The target is a DUF551 domain-containing protein from Paenibacillus.

Target sequence: MIEWVEYDRNSRAIESHVNHLITDGRNVWIAQHAKYKYRDGYGWHEDREPLSLPVTHWAKINLPEEEI

Starting minibinder: SMAEVRRQKKEILAKAEKKLAEYRRKIEGFRKKSPAAADSMLRHLGRFRKDLLAQLAAAETEEDARHVLRFARRNLLEFKVILERIAKFRPQQ

In silico complex, binder last:
Amino acid sequence: MIEWVEYDRNSRAIESHVNHLITDGRNVWIAQHAKYKYRDGYGWHEDREPLSLPVTHWAKINLPEEEI
Amino acid sequence: SMAEVRRQKKEILAKAEKKLAEYRRKIEGFRKKSPAAADSMLRHLGRFRKDLLAQLAAAETEEDARHVLRFARRNLLEFKVILERIAKFRPQQ
Repeated sequence: MIEWVEYDRNSRAIESHVNHLITDGRNVWIAQHAKYKYRDGYGWHEDREPLSLPVTHWAKINLPEEEI
Repeated sequence: SMAEVRRQKKEILAKAEKKLAEYRRKIEGFRKKSPAAADSMLRHLGRFRKDLLAQLAAAETEEDARHVLRFARRNLLEFKVILERIAKFRPQQ
């Protein structure tokens, strides 16, 4: 089960430059949240390329084997 | 030794390629249902492979090889988790 969080681009819960799952309610992508290079604010990127997607939710990718 | 480093690098790549081939087959298995997710995953796998090859080419010591192995293991585990989650994803009607 994917633990979706409603997207707020000003949220401090979204770690920059790490992979997340993102969705528009219909499709899923892998993307990174980061500051835009040529406009204000933060948004979703795929390998430093900004995405023009109506992202509604995001989810962490938690790795099970690296927990102490 | 240089011979040991070369052996370790070869083993890392062989294991990673085996897993990537497995993951590509799984991605193609859900492409019809989720073409956007499949394409996103394939691009991500391609970038990982490119980065892995670059790190292997730069690795000169056994410590370098251990770092590359950790990088590969972490990324391959991440792909496994993502694939398991996408398999359970149910879009709204």

All structures and binding effects described here are computed predictions, not measurements.

Trial 1 makes Ala36→Leu, Ile82→Val and Phe89→Met in the starting binder, which serves as the working design. Ala36 (helix 2) touches target Asn27 and Trp29; Ile82 (helix 3) touches target Leu21, Ile30 and Ile61; Phe89, in the following loop, touches target Ile2, Trp4, Arg26 and Val28. The variant is predicted to underperform the working design by far and is dropped. No reliable bound arrangement emerges. Lost hydrophobic packing is a plausible cause, but no one change can be blamed.

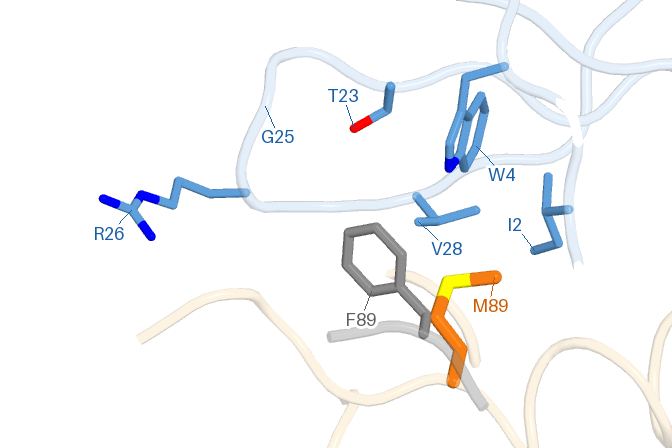
Phe89→Met near target Ile2, Trp4, Arg26 and Val28, with the old side chain gray, the new one orange and target residues blue. Here and below, any dashes link polar atoms that lie close in one sampled model; the text follows the consensus of the predictions, so the two can differ.

Trial 2 makes Ala37→Val in helix 2, where the alanine only grazes target Val28. Here the change lowers predicted binding and is not kept. Valine rests against target Asn27 and Val28, so added contact does not help. Its branched side chain may suit the helix or this close approach poorly.

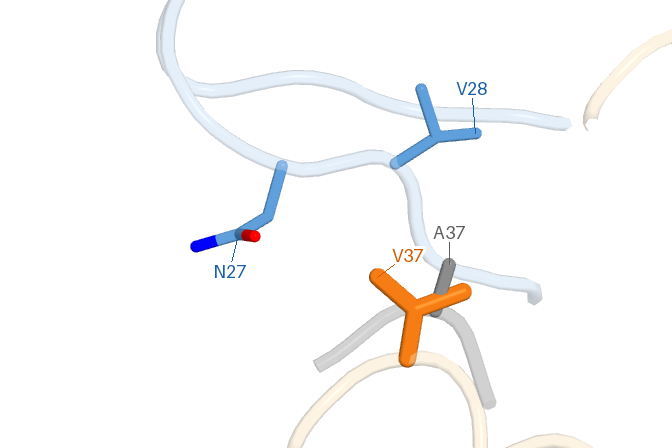
Ala37→Val beside target Asn27 and Val28.

Trial 3 combines His44→Arg in helix 2 with Arg74→Tyr and Glu78→Met in helix 3. His44 touches target Ile30, and Arg74 target Leu63. Glu78 hydrogen-bonds to target Asn19 and lies against target Ile61 and Leu63. Modelled binding trails far behind that of the working design, which stays. The variant cannot be placed on the target with confidence, so its contacts are unknown.

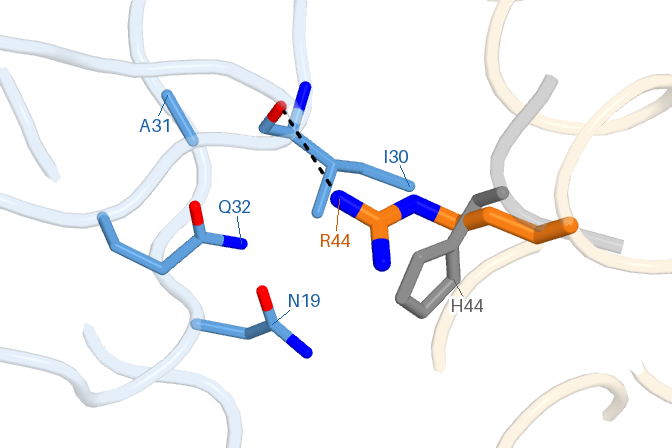
His44→Arg near target Asn19, Ile30 and Gln32.

Trial 4 makes Glu78→Ile alone, replacing the same contacts with target Asn19, Ile61 and Leu63. The variant is expected to bind far less strongly and is discarded. Again no dependable complex emerges. Neither isoleucine nor methionine can reproduce glutamate's hydrogen bond to target Asn19, which suggests that this bond helps position helix 3.

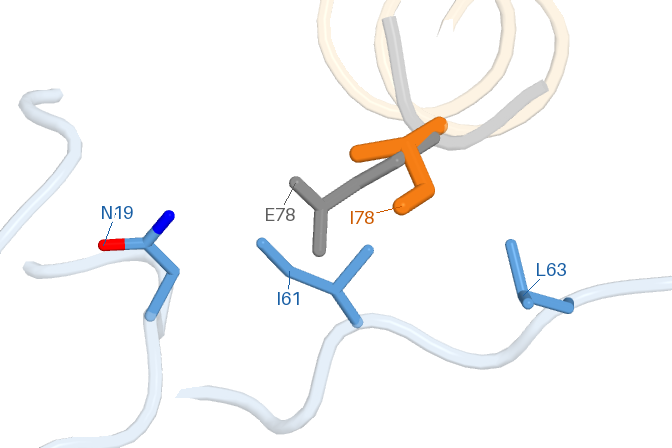
Glu78→Ile with target Asn19, Ile61 and Leu63.

Trial 5 makes Ile82→Tyr, Phe89→Tyr and Gln92→Leu. Ile82 sits on target Leu21, Ile30 and Ile61, Phe89 covers the patch around target Trp4, and loop residue Gln92 brushes target Gly25. Together the changes make the binder bind worse in the prediction, and none is kept. Both tyrosines retain the old packing and add hydrogen bonds, Tyr82 to target Asn19 and Tyr89 to target Thr23 and the Arg26 backbone. Leu92 reaches target Trp4 and His57 and bonds backbone to backbone with Gly25. These richer contacts do not explain the loss, though burying hydroxyl groups may carry a cost.

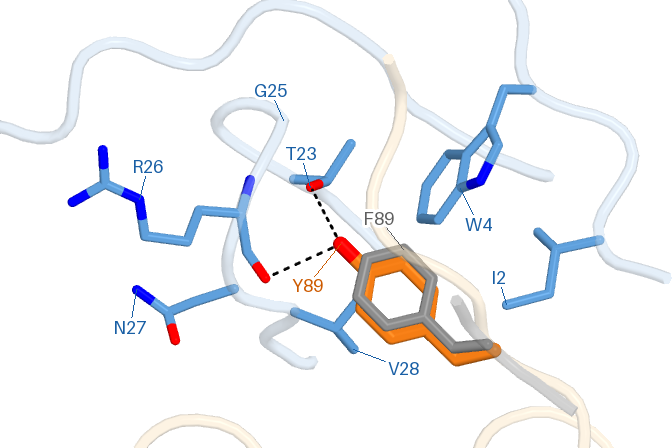
Phe89→Tyr among target Ile2, Trp4, Thr23, Arg26 and Val28.

Trial 6 makes Arg85→Met in helix 3. The arginine touches target Ile2 and hydrogen-bonds to the backbone of target Lys60. Predicted affinity is far higher than the working design's, and Met85 is carried forward. Methionine gives up the hydrogen bond, keeps target Ile2 and adds target Leu21 and Ile61. A flexible nonpolar side chain probably suits this aliphatic patch better than a charged group that is costly to remove from water.

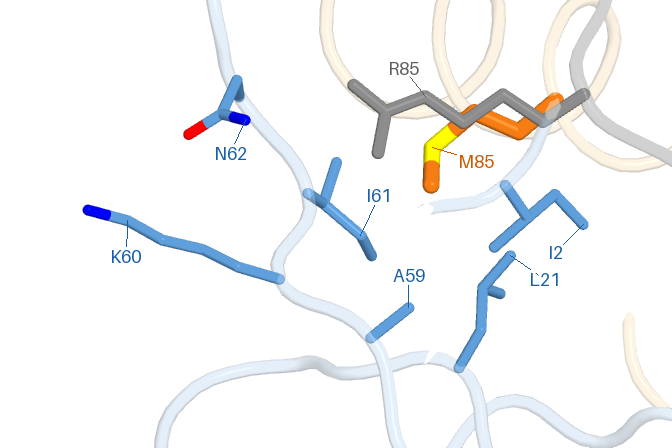
Arg85→Met with target Ile2, Leu21, Lys60 and Ile61.

Trial 7 repeats Ala37→Val in the new working design, where Ala37 touches target Val28 and shares a backbone hydrogen bond with it. The variant underperforms in predicted binding, so alanine stays. Valine still touches target Val28, but the bond is gone. Both trials at this position suggest that a small residue lets helix 2 sit close to the target strand.

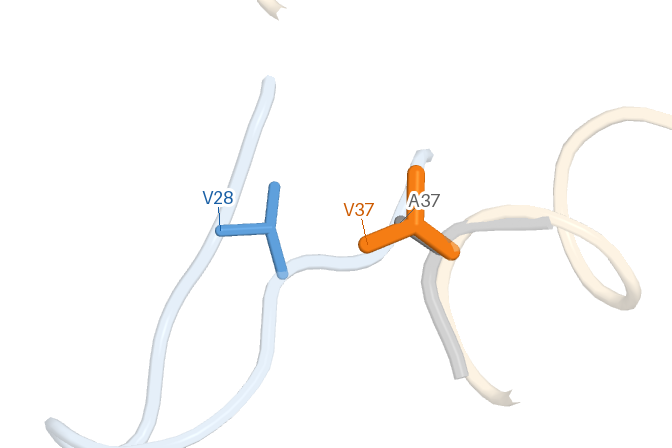
Ala37→Val next to target Val28.

Trial 8 makes Arg43→Trp, His44→Arg and Ile86→Val. In helix 2, Arg43 forms a salt bridge with target Glu46, while His44 touches target Ile30 and bonds to its backbone. Ile86, in helix 3, skims target Leu21 and Val28. Here the changes sharply lower computed binding and are dropped. Trp43 lies against target Asp47 without a salt bridge, Arg44 keeps the histidine's contacts, and Val86 settles on target Leu21 and Val28. Binder Ser40 loses target Trp29 and Ile30, and binder Ala36 loses target Asn27. Removing the charge pair may loosen helix 2, although that change is not isolated.

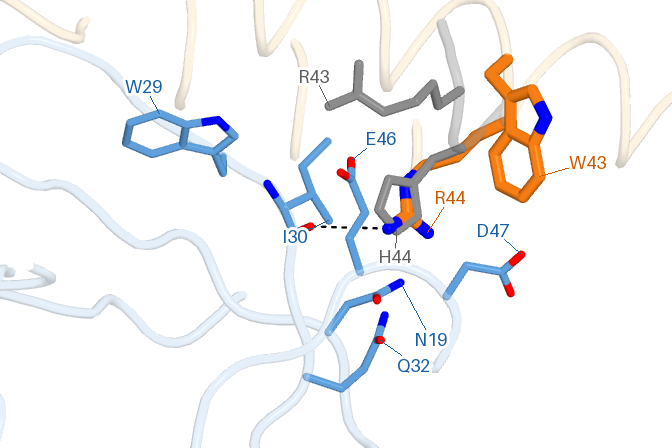
His44→Arg and Arg43→Trp near target Trp29, Ile30, Glu46 and Asp47.

Trial 9 makes Ser40→Leu, Ile82→Lys and Phe89→Trp. Ser40, in helix 2, touches target Trp29 and bonds to the Ile30 backbone. Ile82 contacts target Ile30 and Ile61, and Phe89 the patch around target Trp4. Predicted binding falls far short of the working design's, and the changes are discarded. No trustworthy binding geometry results. Losing the serine hydroxyl, placing a charge among isoleucines and enlarging the ring could each contribute.

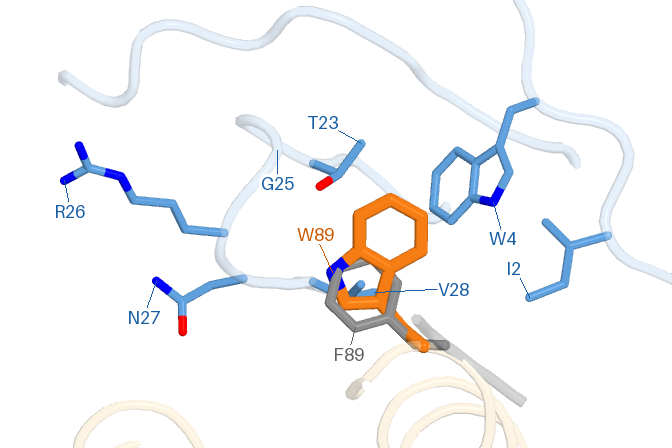
Phe89→Trp near target Ile2, Trp4, Arg26 and Val28.

Trial 10 makes His44→Tyr, Gln55→Lys and Lys88→Glu. His44 touches target Ile30 and bonds to its backbone, Gln55 in helix 2 has no lasting target contact, and Lys88 in helix 3 grazes target Met1. The variant is expected to bind more strongly, and all three changes enter the working design. Tyr44 stays on target Ile30 without the bond, Lys55 remains off the interface, and Glu88 hydrogen-bonds to the backbone of target Met1. Binder Arg47 gains a salt bridge to target Glu46, and binder Ile86 closes onto target Leu21 and Val28, while binder Ala37 and Met41 lose packing. The new polar contacts may explain the gain, but the credit cannot be divided.

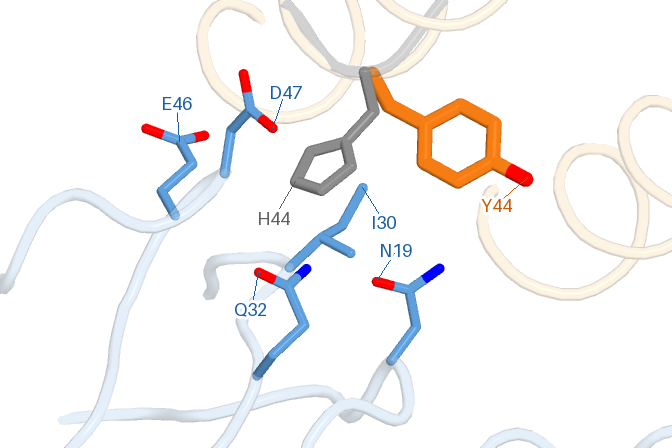
His44→Tyr with target Asn19, Ile30, Glu46 and Asp47.

Trial 11 makes Glu88→Trp, Phe89→Val and Gln92→Tyr. Glu88 and Gln92 bond to the target backbone at Met1 and Gly25 respectively, and Phe89 touches target Ile2, Trp4, Arg26, Asn27 and Val28. The changes are predicted to make the binder bind far worse and are not kept. Trp88 merely leans on target Met1, Val89 reaches only target Val28, and Tyr92 has no stable contact. This end of the binder appears to lose most of its grip.

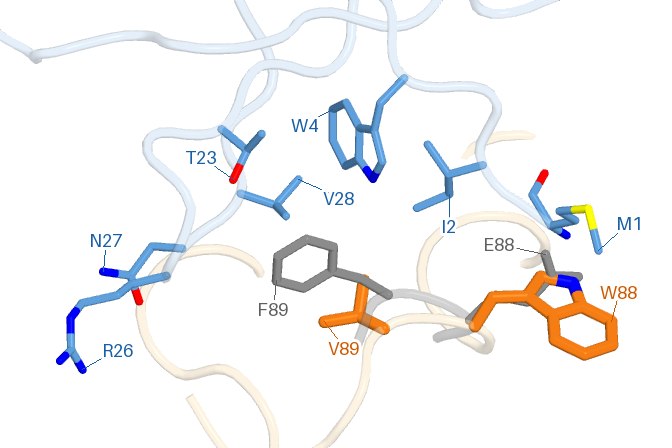
Phe89→Val and Glu88→Trp near target Met1, Ile2, Trp4 and Val28.

Trial 12 makes Ala3→Glu, Met41→Phe and Glu88→Lys. Ala3 in helix 1 is off the interface, Met41 in helix 2 just reaches target Ile30, and Glu88 bonds to target Met1. Computed affinity is far lower, so the working design stands. Glu3 stays unengaged, Phe41 presses on target Leu21 and Ile30, and Lys88 touches target Met1 without the bond. Some contacts appear elsewhere, but binder Ile86 loses target Leu21, and binder Phe89 loses target Arg26 and Asn27. The new ring may shift how the binder sits.

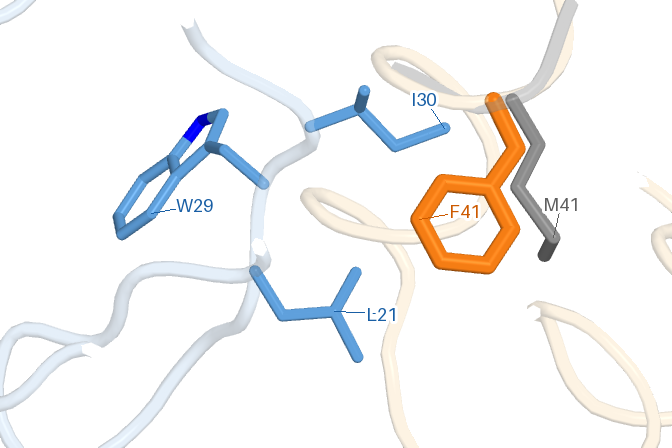
Met41→Phe beside target Leu21, Trp29 and Ile30.

Trial 13 makes Met41→Tyr alone, at that same light contact with target Ile30. The variant is predicted to underperform the working design by a wide margin and is dropped. Tyr41 touches target Val28 and Ile30 and bonds to the Val28 backbone. Other polar contacts form, but binder Ala36 loses target Asn27, Ser40 its bond to target Ile30, and Arg43 its packing against target Glu46. As with phenylalanine, an aromatic ring here seems to win contacts by displacing existing ones.

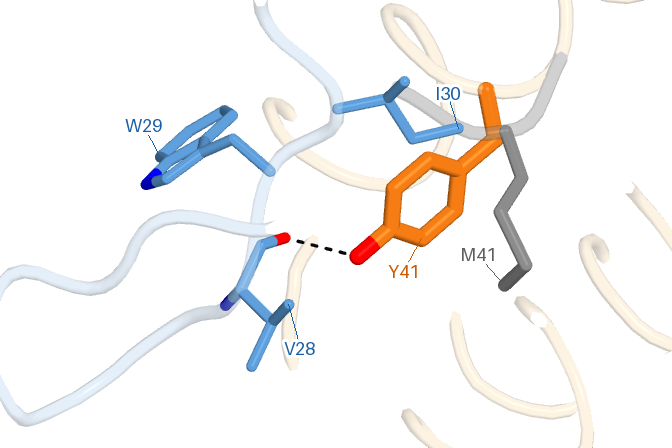
Met41→Tyr beside target Val28, Trp29 and Ile30.

Trial 14 makes Ala36→Met, Tyr44→Leu and Gln92→Val. Ala36 touches target Asn27 and Trp29, Tyr44 touches target Ile30, and Gln92 meets target Gly25. Here predicted binding holds about steady, and the working design is unchanged. Met36 and Leu44 keep the same partners, and Val92 keeps the backbone bond to target Gly25. Binder Ala37 and Met41 regain contacts while Ile86 loses its own. The changed positions seem tolerant, though opposing effects could cancel.

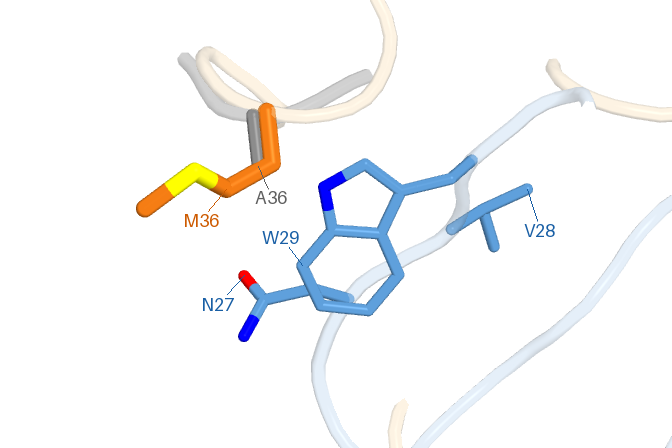
Ala36→Met near target Asn27, Val28 and Trp29.

Trial 15 makes Ala87→Leu at a helix 3 position with no persistent target contact. Modelled binding resembles that of the working design, which keeps alanine. Leucine does not engage the target either, so its extra nonpolar surface probably goes unused.

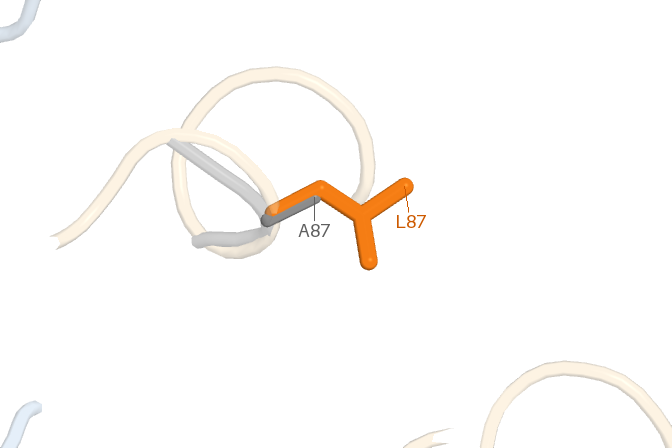
Ala87→Leu, with no target residue close enough to draw.

Trial 16 makes Ala36→Leu, Val81→Ala and Phe89→Pro. Ala36 touches target Asn27 and Trp29, Val81 in helix 3 touches target Ile61, Asn62 and Leu63, and Phe89 covers the patch around target Trp4. The variant is expected to bind less strongly and is discarded. Leu36 keeps its partners, but Ala81 hardly reaches its own and Pro89 only brushes target Met1. Binder Glu88 and Gln92 lose their bonds to the target backbone. Lost packing at binder positions 81 and 89 is the likeliest cause.

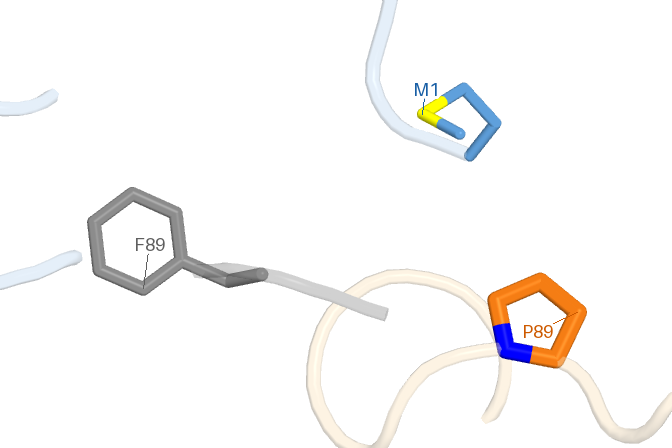
Phe89→Pro near target Met1, with the old binder laid onto the new pose.

Trial 17 makes Arg25→Ala in helix 1, where the arginine has no regular contact with the target. The change makes the binder bind about the same in the prediction and is not adopted. Alanine is likewise off the interface, which probably explains the indifference.

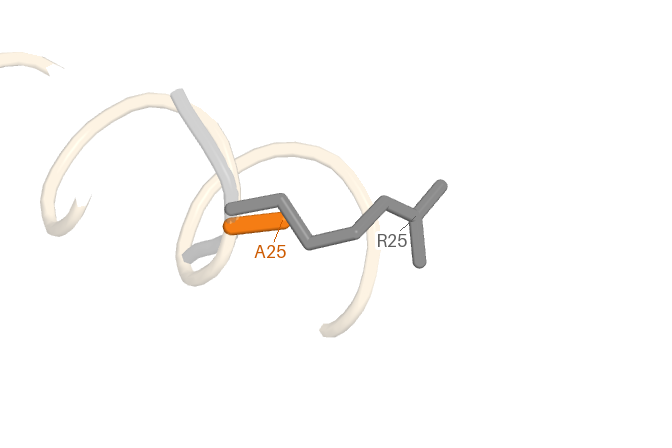
Arg25→Ala, with no target residue near enough to show.

Trial 18 makes Arg24→Ile at the neighbouring helix 1 position, also without a target partner. Predicted affinity is similar to the working design's, and arginine stays. Isoleucine finds no partner either, suggesting that this stretch contributes little directly.

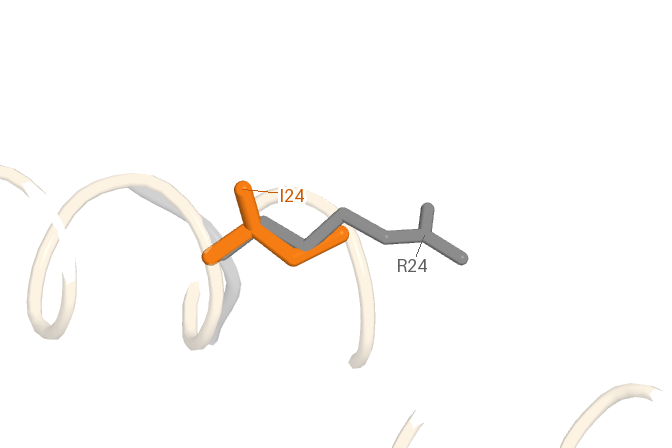
Arg24→Ile, with no target residue within drawing range.

Trial 19 makes Ala36→Glu, where the alanine touches target Asn27 and Trp29. The variant is predicted to perform like the working design and is not carried forward. Glutamate keeps both contacts and adds a hydrogen bond to target Trp29. That bond may only repay the cost of drawing a carboxylate partly out of water.

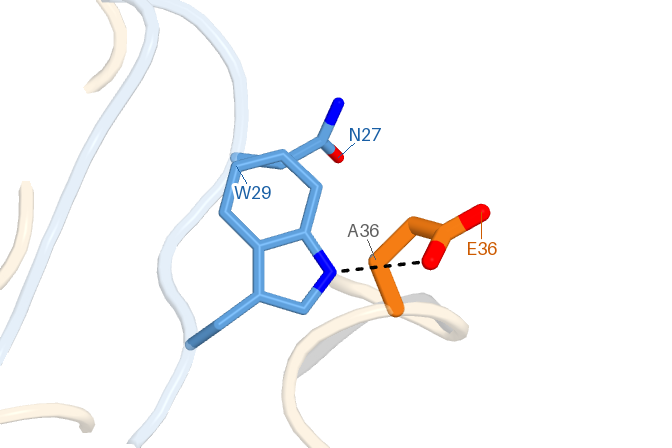
Ala36→Glu beside target Asn27 and Trp29.

The best design overall comes from trial 10. It carries His44→Tyr, Gln55→Lys, Arg85→Met and Lys88→Glu, has a confidently modelled interface, and is predicted to bind far better than the starting binder.

Final sequence: SMAEVRRQKKEILAKAEKKLAEYRRKIEGFRKKSPAAADSMLRYLGRFRKDLLAKLAAAETEEDARHVLRFARRNLLEFKVILEMIAEFRPQQ

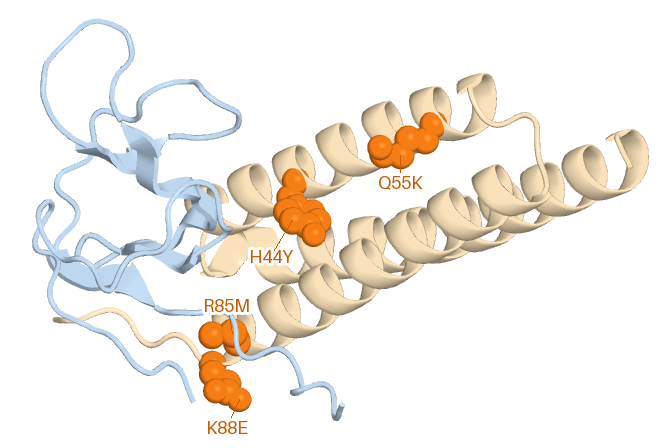
The whole final complex, with the target pale blue, the binder pale orange and side chains that differ from the start as orange spheres.

The predictions favor a binder that covers the target's Ile2, Leu21, Val28, Ile30, Ile61 and Leu63 with nonpolar side chains. Helix 3 supplies Val81, Ile82, Met85 and Ile86, with methionine in place of arginine at 85 the clearest single gain. Binder Phe89 extends this surface onto target Trp4. Every variant replacing it fares worse, though always alongside other changes.

Around that core, the predictions favor well-placed polar groups: binder Glu78 for target Asn19, Ser40 for the target Ile30 backbone, Arg43 and Arg47 for target Glu46, and Glu88 for the target Met1 backbone. Of these, only Glu78 is tested alone. Binder position 37 prefers alanine to valine, position 44 appears to accept tyrosine or leucine against target Ile30, and position 36 tolerates longer side chains.

The changes to avoid, by these predictions, are aromatic rings at binder position 41, nonpolar replacements at 78 and probably smaller side chains at 89. Changes off the interface at 24, 25 and 87 bring no computed benefit, and even new contacts can accompany weaker predicted binding, especially when they displace existing ones.